Target, the REDY-like protein HapK from Cellvibrionales: MTTIVVLFNLKDGVDQDEYEQWARTVDIPSVRRLNGCGGFDVLRTQGLLNGSPDAPYSYVELIRVNSMDDFMAAVGAPAAQDVAAQFREFADGATFMVTESIE

Starting binder, a nanobody: DVQLVESGGGLVQAGGSLRLSCAASGFTISEYYMYWGRQAPGKGREWVSGIIGAGNLTAYASSVKGRFTISRDNAKNTLYLQMNNLKPEDTALYYCAREEPEYFFGGSMYWGQGTQVTVSS

Modelled complex:
Amino acid sequence: MTTIVVLFNLKDGVDQDEYEQWARTVDIPSVRRLNGCGGFDVLRTQGLLNGSPDAPYSYVELIRVNSMDDFMAAVGAPAAQDVAAQFREFADGATFMVTESIE
Amino acid sequence: DVQLVESGGGLVQAGGSLRLSCAASGFTISEYYMYWGRQAPGKGREWVSGIIGAGNLTAYASSVKGRFTISRDNAKNTLYLQMNNLKPEDTALYYCAREEPEYFFGGSMYWGQGTQVTVSS
């Protein structure tokens, strides 16, 4: 199973509640509807497991990909590009990692 | 100065084959998501095939899967598209593109000027 892992922080001056409201109403529904998407979660970091608040990223996205062919074609469509452009207005440079389950 | 130069297009009969090349300069091709797109007359751009990472992950539009193969040669810094069993609906201007890593979903892209493929019936 392919999972795209996205690690990011918000840009300086971005309101966290505004980003999360956008994510709930625009980003999450849009990505979940894309062909080839098997699931999508946006996770807010609560800190390190040892209790420290000093985690390197405030947010993690997990994009489960059922079909890379379908997913890559779908993200190239104009509507998906618009959502991606909106994401870039919130995120301070995101790291995208393509991962595969170890089974 | 990032530059992408496509070649290998031409006129071919249905059922024929062509191999497109995209020579890259100004950057290392293996460090970027690279893809082929095409634009038929009077239609919008269509994503055709992409290659991610060290060449282990490839993806294809359903209309070309099984007929087209994307590949690259890191030593020549060149991206390829092998097109087999060509159909008249494959007629289009084919171009290669590079996406920035932090803009994987529709980020800034560098485009070549394209190479024309015309498939006669």
């Amino acid at each position: 199973m392919t999972t795209i892992v996205v690690l990011f922080n918000l840009k300086d001056g971005v309101d966290q509640d505004e980003y999360e409201q956008w994510a709930r109403t625009v980003d999450i529904p849009s990505v979940r509807r894309l062909n080839g998407c098997g699931g999508f979660d946006v996770l807010r970091t609560q800190g390190l497991l040892n209790g420290s608040p000093d985690a390197p990223y405030s947010y993690v996205e997990l994009i489960r990909v059922n079909s890379m062919d379908d997913f890559m074609a779908a993200v190239g469509a104009p509507a998906a590009q618009d959502v991606a452009a909106q994401f870039r207005e919130f995120a301070d440079g995101a790291t995208f990692m393509v991962t595969e389950s170890i089974e | 100065d990032v530059q992408l130069v496509e070649s290998g297009g031409g006129l071919v009969q249905a059922g024929g084959s062509l191999r497109l090349s995209c020579a890259a300069s100004g950057f290392t091709i293996s460090e970027y998501y690279m893809y082929w797109g095409r634009q038929a007359p009077g239609k919008g751009r269509e994503w055709v095939s992409g290659i991610i990472g060290a060449g282990n992950l490839t993806a294809y539009a359903s209309s070309v899967k099984g007929r087209f193969t994307i590949s690259r040669d890191n030593a020549k810094n060149t991206l390829y598209l092998q097109m087999n069993n060509l159909k008249p609906e494959d007629t289009a201007l084919y171009y290669c593109a590079r996406e920035e890593p932090e803009y994987f979903f529709g980020g800034s892209m560098y485009w070549g000027q394209g190479t024309q493929v015309t498939v006669s019936s």

The site on HapK combines a hydrophobic patch, formed by helix residues Met68, Phe71, Met72 and Val75 and strand residues Phe96 and Val98, with the polar residues Asp69, Gln81 and Arg88. The nanobody's CDR3 loop sets Phe104 and Phe105 on the patch and Tyr103 against target Arg88. Binder Tyr33, Trp47 and Ala59 gather around target Met72, while framework Lys65 forms a salt bridge with target Asp69.

Numbering runs sequentially along each chain and follows no antibody scheme. Every structure here is computed, and every verdict on binding is a prediction from the modelled interface, not a measurement. The starting binder is the current lead until a variant outranks it.

Q: What does I52Y/T58N/A59D/P101Y, spanning CDR2 and CDR3, do to the design?

A: It ranks far worse, and the variant cannot be placed reliably on the target. Binder Ala59 lies against target Met68, Asp69 and Met72, while the other three original residues only graze the surface. An aspartate beside target Asp69 may be repelled, but that change is not tested alone.

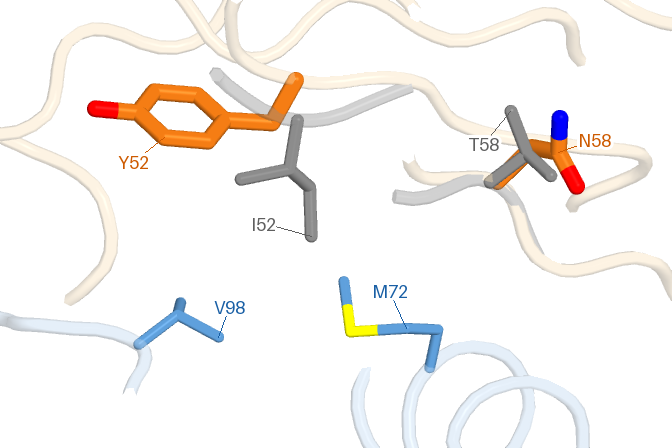
I52Y and T58N are laid onto the earlier pose near target Met72 and Val98, with old side chains gray, new ones orange and target residues blue. These views use one predicted model apiece and draw its polar contacts as dashes; a bond that most other predictions lack is treated as absent in the text.

Q: How does F104V/F105V, which puts two valines in CDR3, fare?

A: The variant is predicted to bind far worse, with no dependable pose. Both phenylalanines touch target Phe96, and binder Phe105 also reaches target Ile63, Phe71 and Val75. Valines are hydrophobic too, but the pair is probably too short to cover that surface.

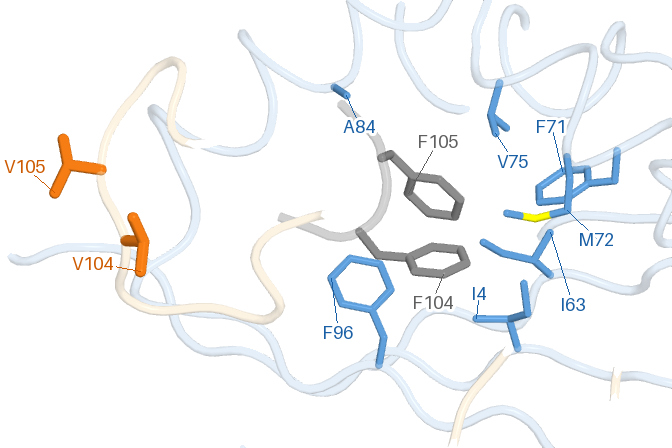
F104V/F105V is laid onto the earlier pose among target Phe71, Met72, Val75 and Phe96.

Q: What about A59P in CDR2?

A: It ranks better and becomes the current lead. Proline touches target Met68, Asp69 and Met72, just as alanine does. No new partner explains the gain, though the ring may fit more snugly or steady the backbone.

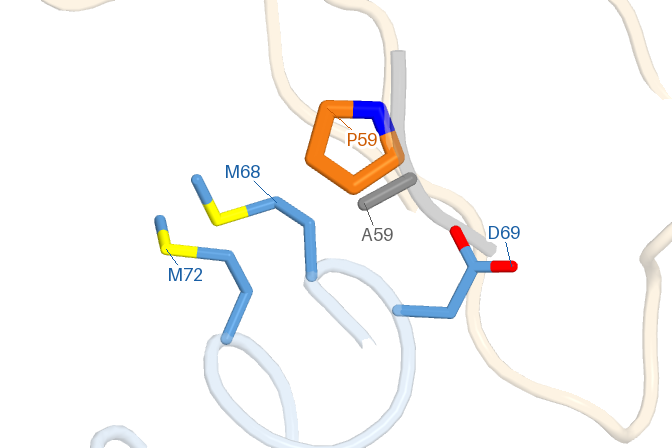
A59P is shown beside target Met68, Asp69 and Met72.

Q: With Pro59 in place, what follows from F104P/M109K in CDR3?

A: The modelled interface improves, and both changes are carried forward. Binder Pro104 keeps the contact with target Phe96 but gives up target Met72, and position 109 has no lasting contact before or after. Proline might favor a useful loop shape, although either change could be responsible. Position 104 evidently need not be aromatic.

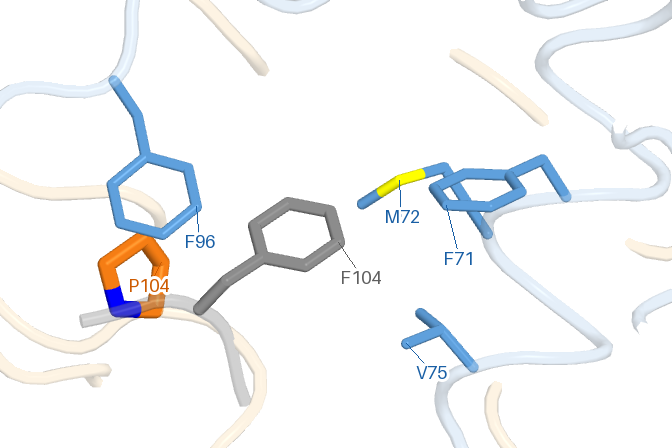
F104P is shown with target Phe71, Met72, Val75 and Phe96.

Q: How does the design respond to E102Y/Y103D/P104S/F105W?

A: It is expected to be a far weaker binder, and its placement is uncertain. In the current lead, this stretch covers target Met72, Val75, Arg88, Gly93 and Phe96, and binder Tyr103 hydrogen-bonds to the backbone of target Ala91 and Gly93. Size, charge and flexibility all shift together, so no single cause stands out.

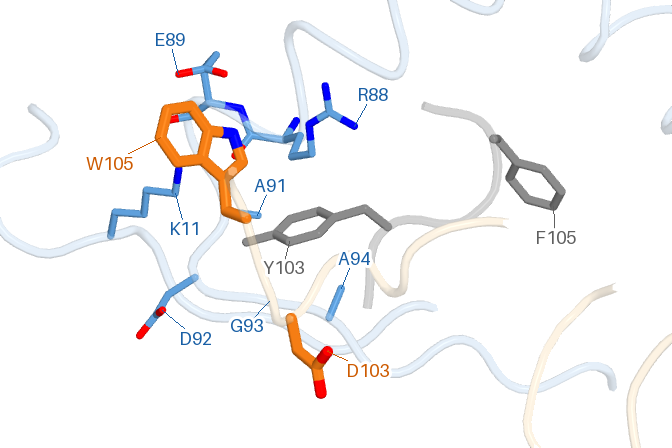
F105W and Y103D are laid onto the earlier pose near target Arg88, Ala91 and Gly93.

Q: What is the effect of E102W alone?

A: The modelled interface deteriorates sharply. Binder Glu102 rests on target Gly93, whereas tryptophan only brushes target Phe96. Binder Tyr103 also loses its packing and hydrogen bond with target Gly93, and binder Leu57 leaves target Val98, suggesting that the bulky ring shifts how the nanobody sits.

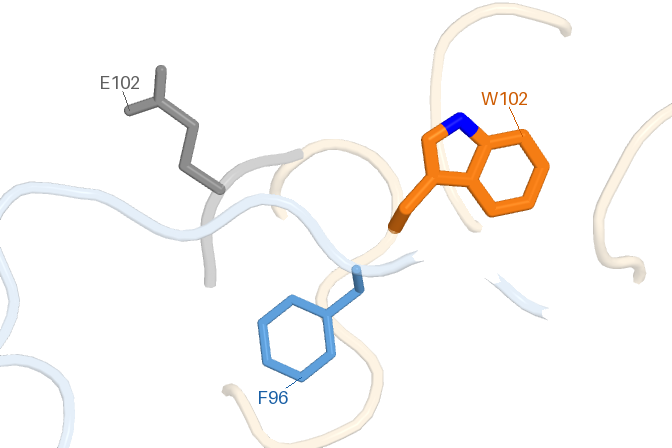
E102W is shown near target Phe96, with the old binder laid onto the new pose.

Q: Where does I52V/Y103F, which trims a methyl group and a hydroxyl, rank?

A: It ranks worse. In CDR2, Val52 no longer reaches target Met72 as isoleucine does. Binder Phe103 keeps target Arg88 and Gly93 and adds target Phe87, but lacks tyrosine's hydrogen bonds. This variant alone cannot tell which loss matters.

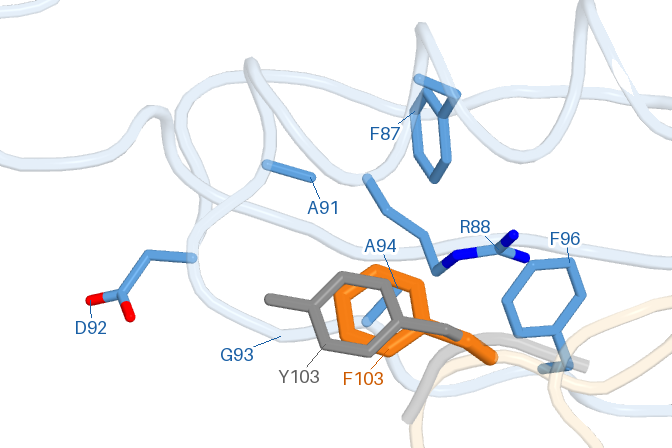
Y103F is shown with target Phe87, Arg88, Ala91 and Gly93.

Q: What comes of P59W/E102H?

A: The pair is predicted to be harmful. Binder Trp59 keeps proline's partners, and His102 adds hydrogen bonds to the backbone of target Ala94, but binder Ile52 loses target Met72. The new polar contacts may not repay the disturbed hydrophobic packing.

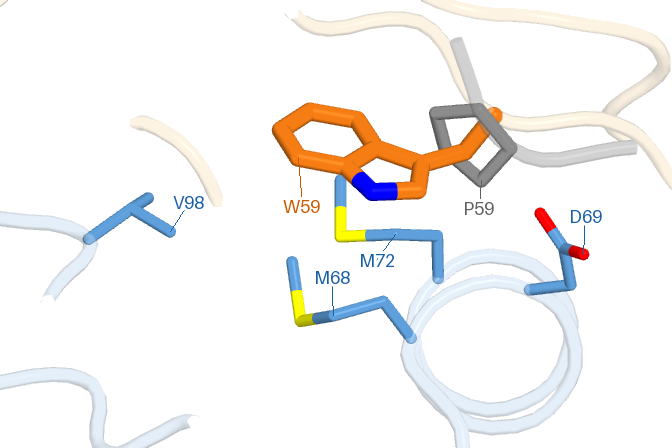
P59W is shown with target Met68, Asp69, Met72 and Val98.

Q: How does I52F/F105Y compare with the current lead?

A: It ranks far worse. Binder Phe52 touches target Met72 and Val98, while binder Leu57 moves from target Val98 to Met68. Binder Tyr105 gains a backbone hydrogen bond to target Gln81 but loses target Met72, and binder Tyr103 loses its hydrogen bonds. The larger side chains seem to push their neighbors out of place.

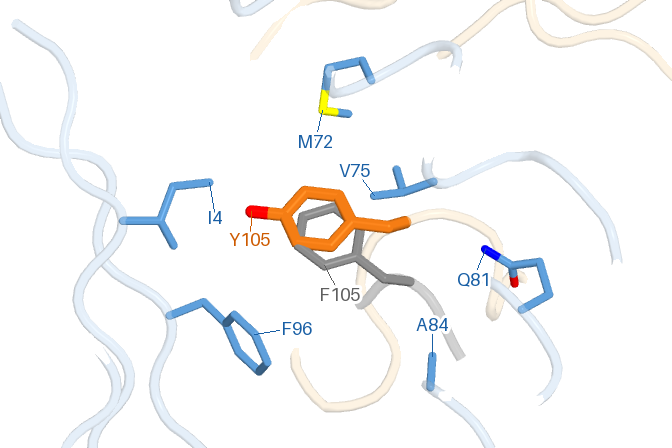
F105Y is shown among target Met72, Val75, Gln81 and Phe96.

Q: And Y33F/Y103L/F105W/G107Q, across CDR1 and CDR3?

A: This variant is predicted to bind far worse. Binder Phe33 still meets target Met72, Trp105 spreads over the hydrophobic patch, and Gln107 makes a backbone hydrogen bond to target Gln81. However, binder Leu103 retains only target Arg88, and binder Ile52, Leu57 and Glu102 all lose packing. Those losses plausibly outweigh the local gains.

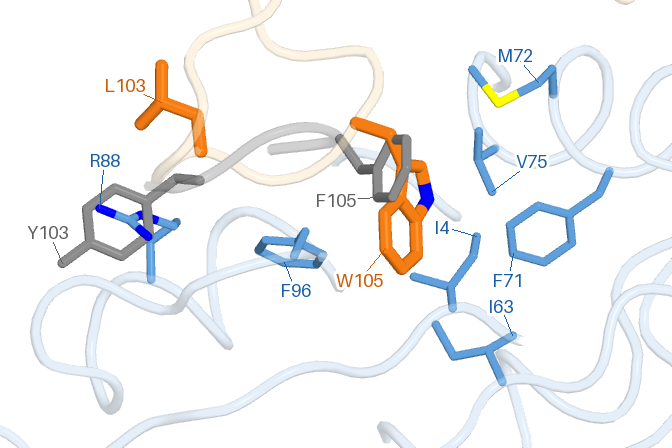
F105W and Y103L are shown with target Phe71, Val75, Arg88 and Phe96.

Q: What does Y103R do by itself?

A: It is predicted to be very harmful. The arginine still lies against target Arg88, bringing two positive charges together, and tyrosine's links to target Ala91 and Gly93 vanish. Repulsion and lost fit probably both contribute, despite a new contact between binder Phe105 and target Ile4.

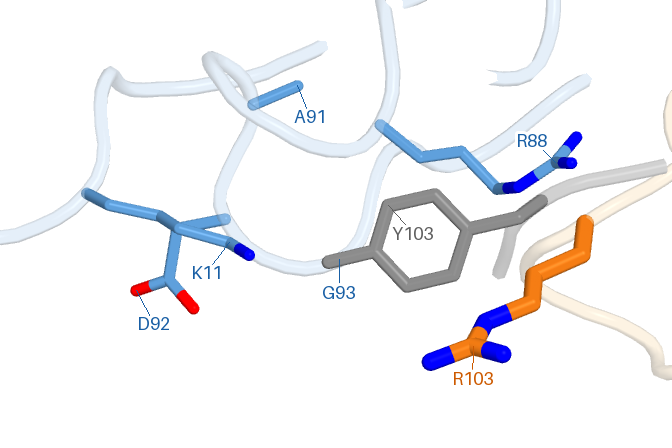
Y103R is shown near target Arg88, Ala91, Asp92 and Gly93.

Q: And Y103I at the same position?

A: The variant ranks worse. Isoleucine touches target Arg88 but not target Ala91 or Gly93. With no charge involved, this suggests that a short, branched side chain cannot span the surface as a flat ring does.

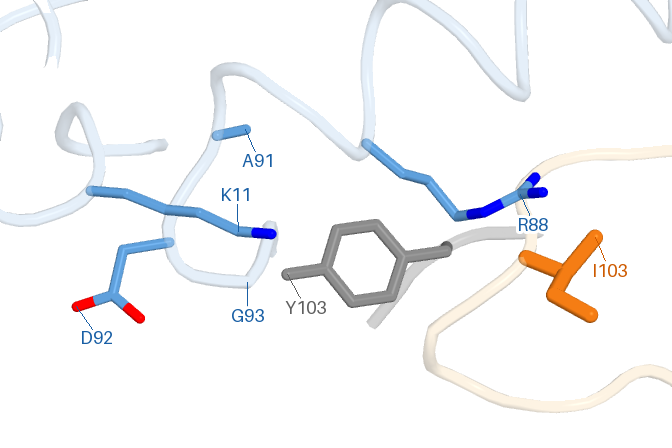
Y103I is shown near target Arg88, Ala91, Asp92 and Gly93.

Q: What happens with I52E/E102S/G106Q/G107Q?

A: It ranks far worse, and no trustworthy pose emerges. Binder Glu52 puts a charge where isoleucine meets target Met72, and Ser102 replaces the residue resting on target Gly93. The glutamines replace glycines near target Arg88, to which Gly106 makes a backbone hydrogen bond. Any of these could contribute.

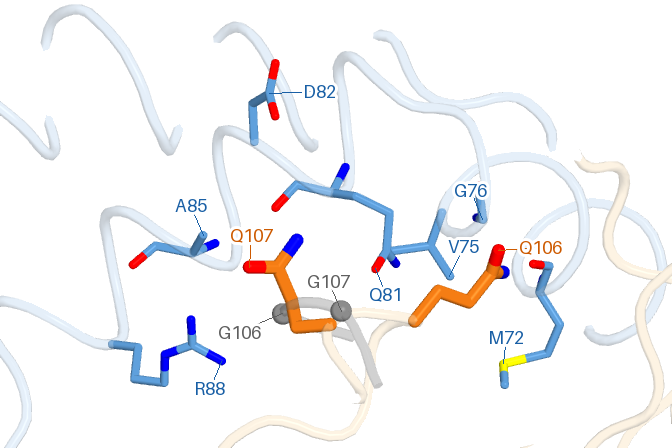
G106Q and G107Q are laid onto the earlier pose near target Val75, Gln81, Ala85 and Arg88.

Q: How does E100D/Y103F turn out?

A: It is expected to be a stronger binder and becomes the current lead. Binder Phe103 trades tyrosine's hydrogen bonds for broader packing against target Phe87, Arg88, Ala91 and Gly93, and binder Phe105 gains target Phe71. Position 100 has no persistent contact either way. The hydroxyl is therefore dispensable here, and since I52V/Y103F ranks worse, the accompanying change matters.

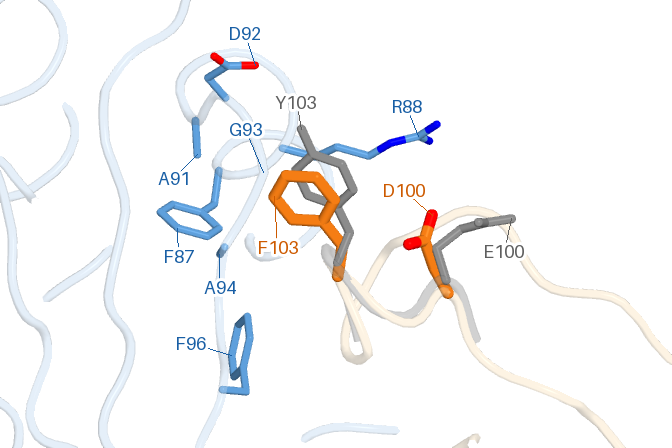
E100D/Y103F is shown with target Phe87, Arg88, Ala91 and Gly93.

Q: What does G107E do in this new background?

A: The modelled interface deteriorates. Binder Gly107 only skims target Arg88, whereas Glu107 makes a backbone hydrogen bond to target Gln81. The cost appears to lie elsewhere: binder Ser108 and Lys109 lose the hydrogen bonds they make in the current lead to target Arg88 and Gln81, respectively, and binder Ile52 slips off target Met72.

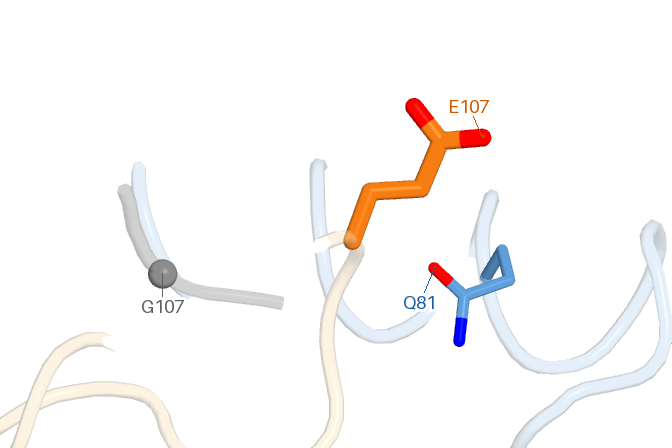
G107E is shown beside target Gln81, with the old binder laid onto the new pose.

Q: What about the combination P59A/G107E?

A: It is predicted to bind worse. Binder Ala59 keeps target Met68 and Met72 but loses proline's contact with target Asp69, and binder Glu107 hardly meets target Gln81. The hydrogen bonds from binder Ser108 and Lys109 again disappear, with little to replace them.

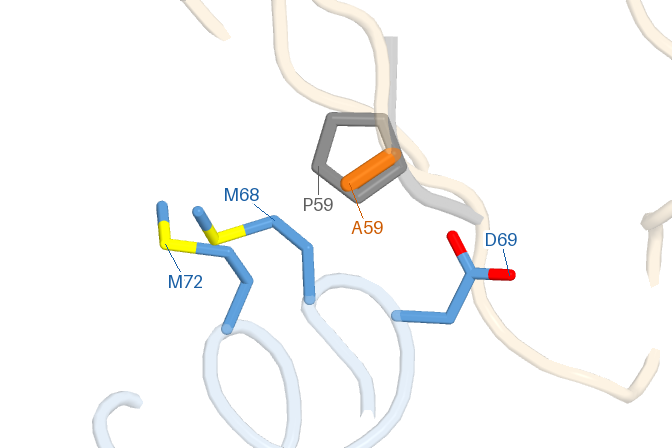
P59A is shown beside target Met68, Asp69 and Met72.

Q: How does P59A/E99A/G106T/G107E fare?

A: It ranks far better and becomes the current lead. Binder Thr106 rests against target Ala84, replacing glycine's backbone hydrogen bond to target Gln81. Position 99 has no stable target contact before or after, but binder Asp100 now forms a salt bridge with target Arg88. The gain comes even though binder Ser108 and Lys109 lose their hydrogen bonds and Lys109 approaches that same positive arginine.

Only E99A/G106T separates this variant from the previous one, so that pair makes the difference here, though its members cannot be separated. Added packing and a rearranged loop are plausible reasons.

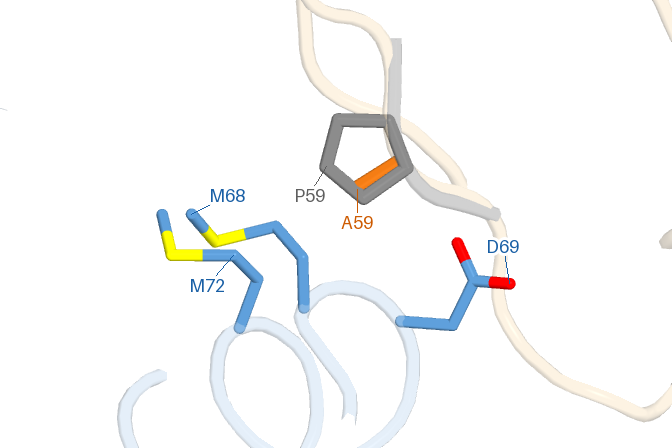
P59A is shown with target Met68, Asp69 and Met72.

This last variant is the best overall. It carries E99A/E100D/Y103F/F104P/G106T/G107E/M109K, with position 59 back at alanine. It is predicted to bind far better than the start, and its interface is modelled with confidence.

Final binder: DVQLVESGGGLVQAGGSLRLSCAASGFTISEYYMYWGRQAPGKGREWVSGIIGAGNLTAYASSVKGRFTISRDNAKNTLYLQMNNLKPEDTALYYCARADPEFPFTESKYWGQGTQVTVSS

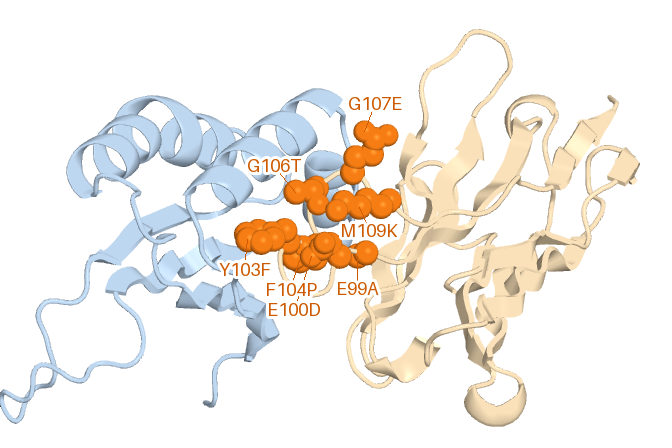
The whole final complex is shown with the target pale blue, the binder pale orange and side chains that differ from the start as orange spheres.

Against HapK, the predictions favor a hydrophobic center built on two binder rings. Phe105 covers target Phe71, Met72, Val75 and Phe96, while phenylalanine or tyrosine at binder position 103 lies along target Arg88 and Gly93. Between them, proline is enough to meet target Phe96. Binder Tyr33, Trp47, Ile52 and a compact alanine or proline at 59 surround target Met72, and binder Leu57 covers target Val98.

At the edges, the favored design pairs binder Lys65 with target Asp69 and binder Asp100 with target Arg88. It also places a small threonine at binder position 106 against target Ala84, together with alanine at binder position 99.

The predictions argue against arginine or isoleucine at binder position 103, tryptophan at 102, and G107E on its own. Every variant replacing binder Ile52 or Phe105 also ranks lower, though always alongside other changes. A new hydrogen bond or a larger side chain tends not to pay when the existing packing is lost.